# Recognition of a phosphotransferase EIIA protein by a minibinder

The target is the phosphoenolpyruvate-dependent sugar phosphotransferase system protein EIIA 2, from Bacillota.

Target sequence: MNIINENLILLDMDLQTKDDIIACIADTLEENQRLSDKKQYLADVYEREQEVSTAMGSDIAIPHALSCGVQNTSLVFLRLLKPVQWDEDWVQMVFGIAVRKENSGNEHLKILSTLARKLMNTSFTEDLLHCKNRISCLKLLEENSIHTK

Starting binder sequence: DEEEEEREQEEIEKLLRELDEIFDFPAPDEPPPDPIDEEEFEELEKEAMKRFPNNKIIKFFLKFLKILLAEKHRRAYLLYRILKEFMPTSKLQ

Backbone model:
Amino acid sequence: MNIINENLILLDMDLQTKDDIIACIADTLEENQRLSDKKQYLADVYEREQEVSTAMGSDIAIPHALSCGVQNTSLVFLRLLKPVQWDEDWVQMVFGIAVRKENSGNEHLKILSTLARKLMNTSFTEDLLHCKNRISCLKLLEENSIHTK
Amino acid sequence: DEEEEEREQEEIEKLLRELDEIFDFPAPDEPPPDPIDEEEFEELEKEAMKRFPNNKIIKFFLKFLKILLAEKHRRAYLLYRILKEFMPTSKLQ
Repeated sequence: MNIINENLILLDMDLQTKDDIIACIADTLEENQRLSDKKQYLADVYEREQEVSTAMGSDIAIPHALSCGVQNTSLVFLRLLKPVQWDEDWVQMVFGIAVRKENSGNEHLKILSTLARKLMNTSFTEDLLHCKNRISCLKLLEENSIHTK
Repeated sequence: DEEEEEREQEEIEKLLRELDEIFDFPAPDEPPPDPIDEEEFEELEKEAMKRFPNNKIIKFFLKFLKILLAEKHRRAYLLYRILKEFMPTSKLQ
């Protein structure tokens, strides 16, 4: 099962706060049958956020959790219509990561590391910011080895 | 200064190549070898920001490393060691 598909890509969202963004990600995961327990996933995301904010600079945040509330490991890409304040930073692209706890911690780290490596490439992040539709956005993500295996 | 900008870019590309090697290797599922000295990490963070002021890639890397260290994953300790060797104070360690 792919960790991202067209239904997990949300473009030009008119959301106002960090909490709205995280809630939107959790709702999207639930609507696509990626969560067995949305409340547990949300709790685990906020627990991780309290340790270290996942606003990375460069207008990007990567809220994530390894959670027993996740049924299938998934990635949500959410691009905001306008930058939104996220703790001490402003973000416009958010990568919500849900990792199934029964999977090894290596899968969790592999997804984070692969994503982080690609997000350090400014050409890639500019392409995502200006991507016109969900199909071309998914193609960019797949071409850069962001996948389940 | 164009020469200084070229040197900075070359150093950052060298760091990125070393990171690619770490990211491509599977981390063993073993406990971390030693705890990270938080004061030492803060000093390295300050030195990196001093050497590369306003560099978005370095800020991103430092933030990613901080996230991984909070998760106490073995790969974070490997990345931390690369940061220590990448910074100009290696002979003061």

All structures and binding effects described here are computed predictions, not experimental findings.

## Helix 3 and the binder's loops

Step 1 makes the binder mutations A27→G and H73→P, and their predicted effect on binding is strongly detrimental. Both lie in loops, where A27 grazes target N106 and H73 rests against target L109. Glycine loosens a backbone and proline restricts it, so either could disturb its loop, but the variant cannot be placed reliably on the target. The starting design remains the template, the best design so far, on which each step builds.

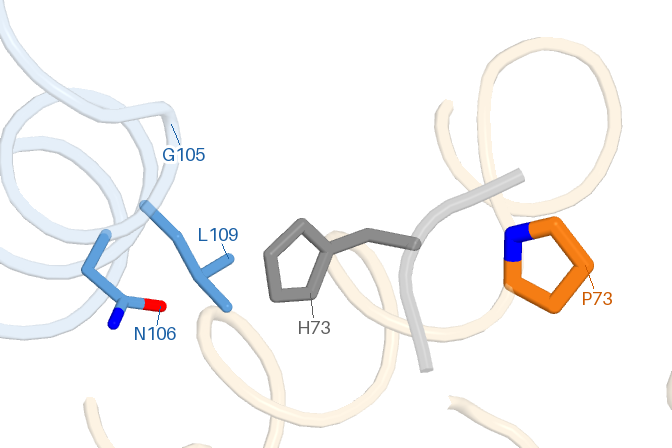
H73→P is overlaid on the earlier pose near target G105, N106 and L109, with the old side chain gray, the new one orange and target residues blue. The close-ups each come from a single predicted structure, whose polar contacts are dashed; the discussion ignores those that don't recur across predictions.

After K66→R and A70→G in step 2, the binder is expected to roughly match the template in affinity. Before and after, these helix 3 positions only brush the target, 66 at V52 and 70 at E51 and V52. The pose shifts: among other changes, binder E5 gains a salt bridge to target K118 while binder D20 loses its bridge to target R117. Such exchanges may cancel out, and neither mutation is kept.

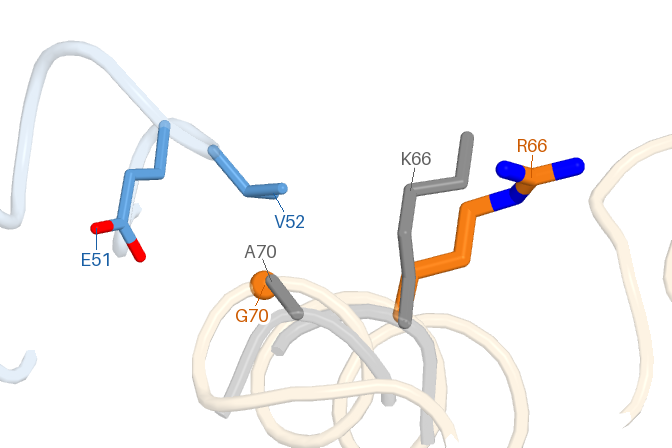
A70→G and K66→R are shown with target E51 and V52.

Step 3 pairs F64→Y with I67→F, and binding is predicted to be much weaker. In the template, F64 sits among target M56, L112, S113 and A116, while I67 lies against target V52, T54 and M56. No dependable pose emerges for the variant. Burying a hydroxyl at 64 or crowding a ring into 67 could each spoil this largely nonpolar fit, and the template stands.

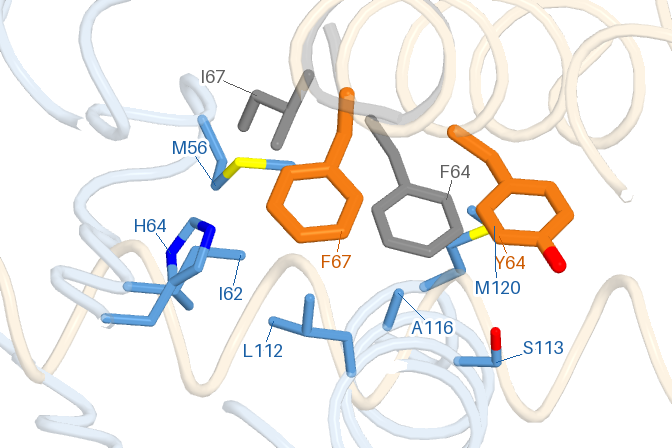
F64→Y and I67→F are overlaid on the earlier pose among target M56, I62, L112 and A116.

Step 4, F60→I, registers as strongly unfavorable for modelled binding and is dropped. The helix 3 phenylalanine spans target M56, A116, L119 and M120, and without it the binder's placement is uncertain. Isoleucine is also hydrophobic, so this template appears to depend on the ring's reach or shape.

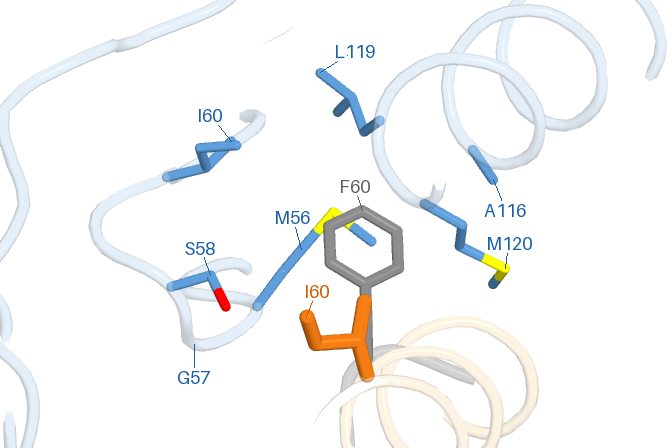
F60→I is shown with target M56, A116, L119 and M120.

In step 5, the computed effect of K56→A and I67→D on binding is severely detrimental, and both are discarded. K56 only skims target S58, whereas I67 covers target V52, T54 and M56. The cost of stripping water from a carboxylate at 67 is a plausible cause, though the variant has no reliable pose and the mutations are not separated.

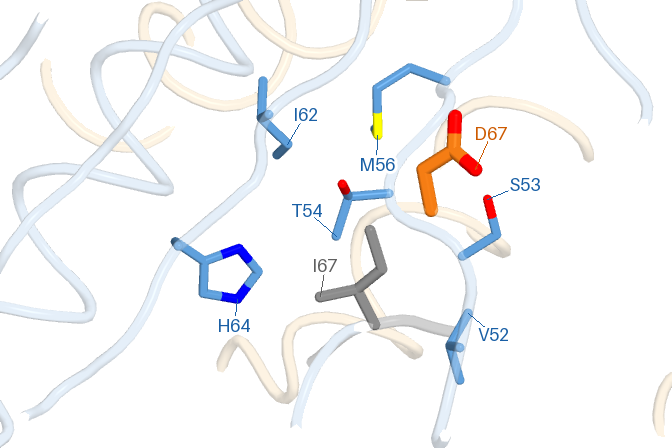
I67→D is overlaid on the earlier pose near target V52, T54 and M56.

## Around target L109

After R75→V in step 6, the binder shows a predicted gain in affinity. This helix 4 position touches target L109 with either side chain, and elsewhere binder K56 settles against target S58. A compact, uncharged valine probably suits the leucine surface better than a long, flexible cation does. V75 enters the template.

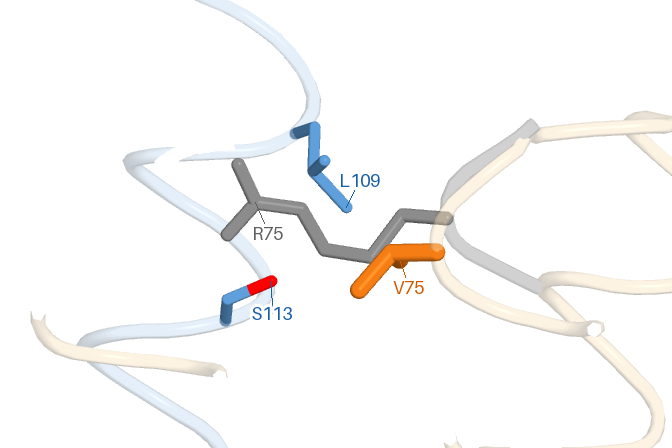
R75→V is shown with target L109 and S113.

Step 7 combines A27→E and K59→V, and modelled binding improves. Loop residue E27 lightly touches target L109 as well as N106, while position 59 on helix 3 stays at the fringe of target M56 and G57. Binder K63 trades hydrogen bonds to the backbone of target S53 and A55 for a salt bridge to target D89, and binder I67 exchanges target V52 for I62. These contacts do not clearly explain the gain. Both mutations are carried forward.

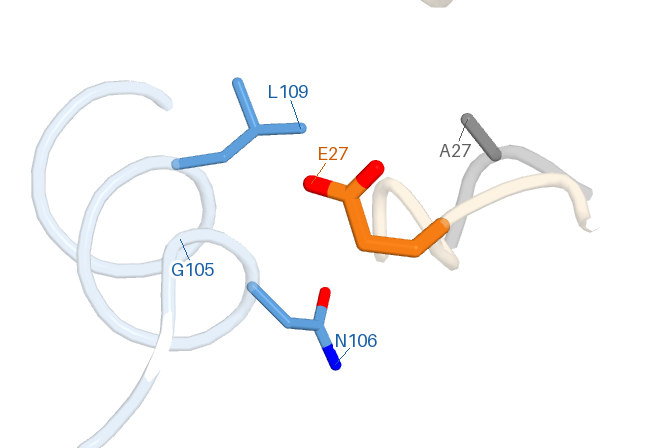
A27→E is shown near target G105, N106 and L109, with the old binder overlaid on the new pose.

Step 8, F23→Y with E27→T, comes out as highly unfavorable for predicted binding. On helix 1, F23 lies against target S113 and R117, but the tyrosine meets target L109 and K110 instead. T27 forms a hydrogen bond to target N106, while binder L19 leaves target M120 for S113. Helix 1 seems to be seated differently, at a cost the new bond may not repay. Neither mutation is retained.

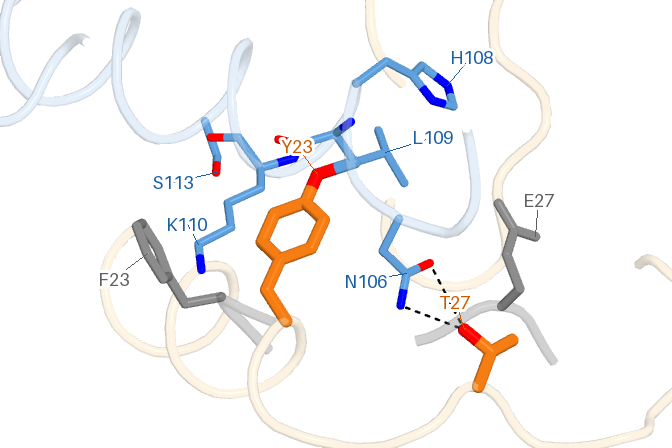
F23→Y and E27→T are shown near target N106, L109, K110 and S113, with the old binder overlaid on the new pose.

## Target M56 and the R117–M120 surface

The modelled effect of L19→N and K63→L on binding in step 9 is sharply detrimental, so the template is unchanged. L19, on helix 1, contacts target M120, while K63 lies along target M56 and pairs with target D89. The variant finds no trustworthy pose. Making a nonpolar contact polar at 19 could be responsible, as could removing all side-chain hydrogen bonding at 63.

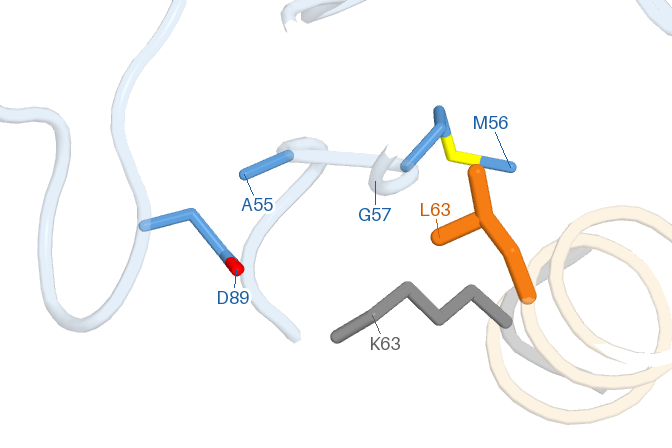
K63→L is overlaid on the earlier pose near target A55, M56, G57 and D89.

After K56→Q and F60→I in step 10, affinity is expected to exceed the template's. Where lysine hardly reaches target S58, Q56 rests on target S58 and T122 and hydrogen-bonds to target T125 and the backbone of target L119. Binder I60 keeps target M56, L119 and M120 but, in this model, gives up the ring's contacts with target I60 and A116.

The same isoleucine fares badly alone in step 4. Glutamine's new polar anchor may make the smaller side chain acceptable, although the mutations adopted in between could also contribute. Q56 and I60 both join the template.

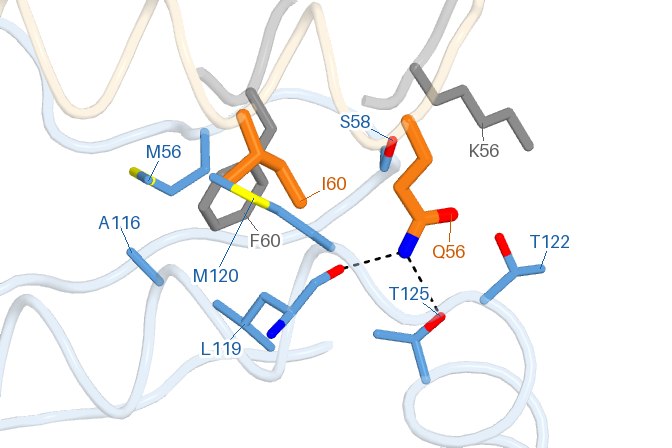
K56→Q and F60→I are shown with target M56, S58, L119, M120, T122 and T125.

Step 11 introduces F23→M, and the prediction is for stronger binding. Methionine touches the same target residues, S113 and R117, while binder F61 regains target M120 and binder I67 regains target M56, contacts lost in the previous step. A flexible chain in place of a rigid ring on helix 1 may let helix 3 settle more closely. M23 is kept.

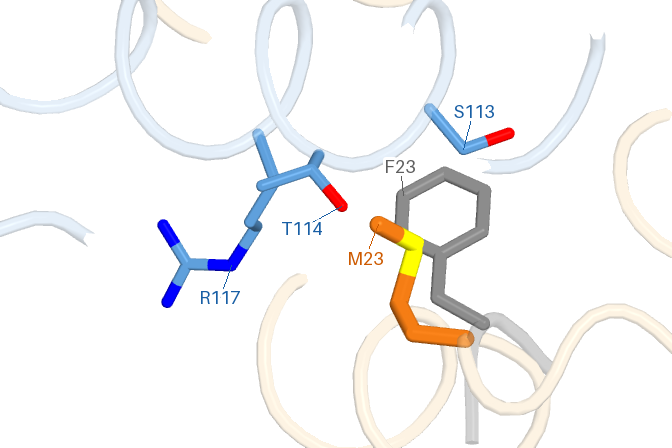
F23→M is shown with target S113, T114 and R117.

Step 12, L19→Y with K63→N, counts as favorable for computed binding. Y19 preserves leucine's contacts with target R117 and M120 and adds a hydrogen bond to the backbone of target S113. N63 gives up the salt bridge to target D89 but stays against target M56 and bonds to its backbone. Nearby, binder L16 replaces M23 against target R117, and binder F64 replaces I67 against target M56. Each new side chain combines packing with a backbone hydrogen bond, so either may account for the gain, and both pass into the template.

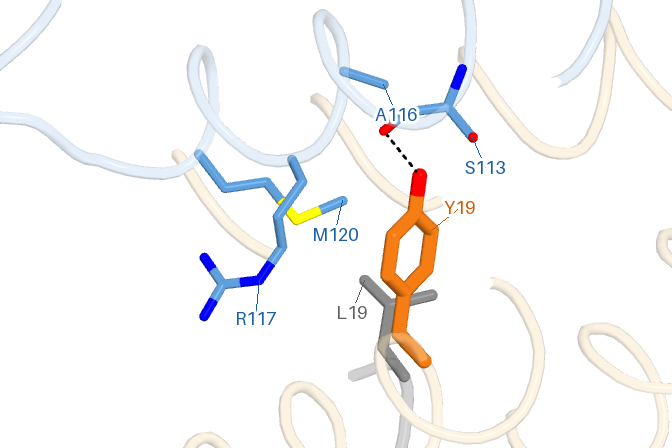
L19→Y is shown with target S113, A116, R117 and M120.

## Polar and nonpolar contacts along helix 3

In step 13, the effect of N63→D and E71→Q on binding is predicted to be very detrimental. E71 lies against target R48, forms a salt bridge with it, and hydrogen-bonds to target H64 and H108. Glutamine has a similar shape but lacks the charge, while aspartate at 63 adds a charge and removes a hydrogen-bond donor beside the backbone of target M56. Either could explain why no convincing pose is found, and both are set aside.

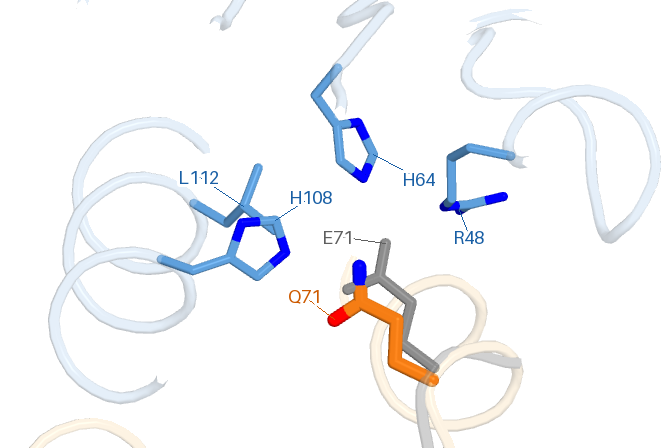
E71→Q is overlaid on the earlier pose near target R48, H64 and H108.

After E8→R and F61→A in step 14, modelled affinity is about level with the template's. Position 8, on helix 1, has no lasting target contact in either form. Alanine at 61 loses most of the ring's contact with target M120, while binder K66 comes to rest on target V52. The ring may be dispensable because binder Y19, I57 and I60 also cover that methionine. The template stays as it is.

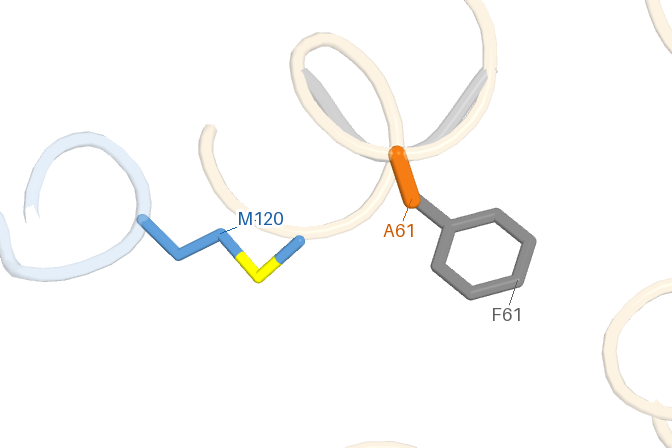
F61→A is shown with target M120.

Step 15 makes I60→R, and predicted binding is weakened. The template's isoleucine contacts target M56, A116, L119 and M120. Arginine keeps both methionines and hydrogen-bonds to target T125 and the backbone of target S58 and L119. However, binder Q56 loses its bonds to target L119 and T122, and binder Y19 loses target M120. Arginine appears to compete with the glutamine while bringing charge into a nonpolar patch, and it is not adopted.

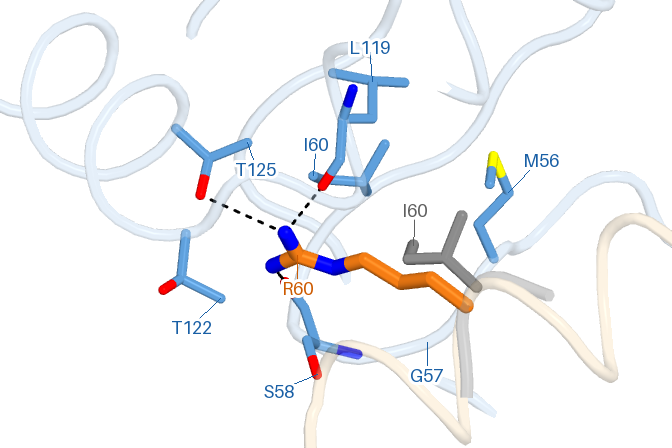
Binder I60→R is shown with target M56, S58, L119, T122 and T125.

Step 16, A70→V with V75→F, registers as essentially neutral for predicted binding. V70 adds target E51 to alanine's contact with target V52, and F75 adds target S113 to valine's contact with target L109. Binder M23 also picks up target R117, and binder L68 picks up target L109. The contacts do not explain why this extra packing brings no clear benefit, and neither mutation is kept.

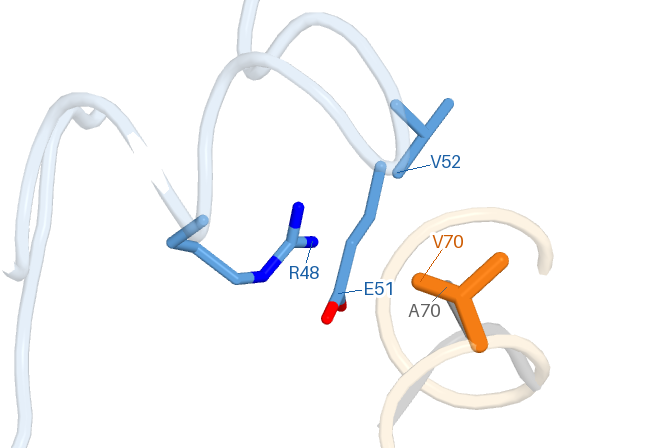
A70→V is shown with target R48, E51 and V52.

## The interface as a whole

The best design is the template from step 12, carrying L19→Y, F23→M, A27→E, K56→Q, K59→V, F60→I, K63→N and R75→V. It is predicted to bind far better than the starting design, and its interface is modelled with confidence.

Final binder sequence: DEEEEEREQEEIEKLLREYDEIMDFPEPDEPPPDPIDEEEFEELEKEAMKRFPNNQIIVIFLNFLKILLAEKHRVAYLLYRILKEFMPTSKLQ

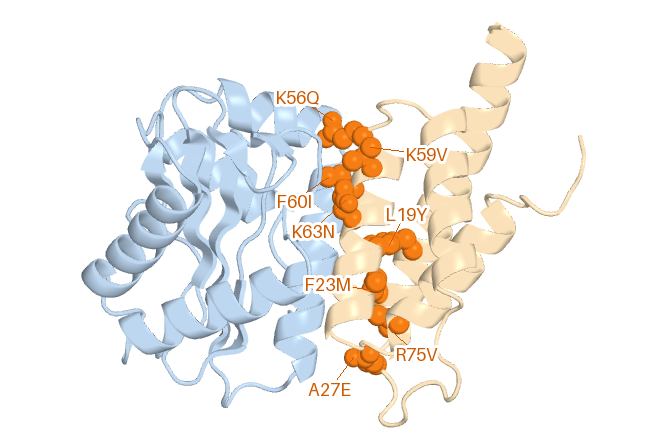
The final complex shows the target in pale blue and the binder in pale orange, with side chains that differ from the start as orange spheres.

The predictions favor a nonpolar face on binder helix 3, where I60, F64 and I67 together cover target M56, I62, L112, A116, L119 and M120. Polar side chains secure this face: Q56 bonds to target L119, T122 and T125, N63 to the backbone of target M56, and acidic E71 to target R48, H64 and H108. Isoleucine at 60 is supported only in designs that also carry Q56. On helix 1, the favored set is Y19 for packing and a backbone bond, flexible M23 against target S113, and D20 paired with target R117. Beside target L109, binder position 75 does better with valine than arginine, while added bulk at 70 and 75 together offers no clear gain.

The predictions argue against arginine at binder position 60, despite the hydrogen bonds it makes. With less certainty, because each comes with a second mutation, they also disfavor tyrosine at 23 or 64, aspartate or phenylalanine at 67, asparagine at 19, leucine or aspartate at 63, loss of the charge at 71, and glycine at 27 or proline at 73.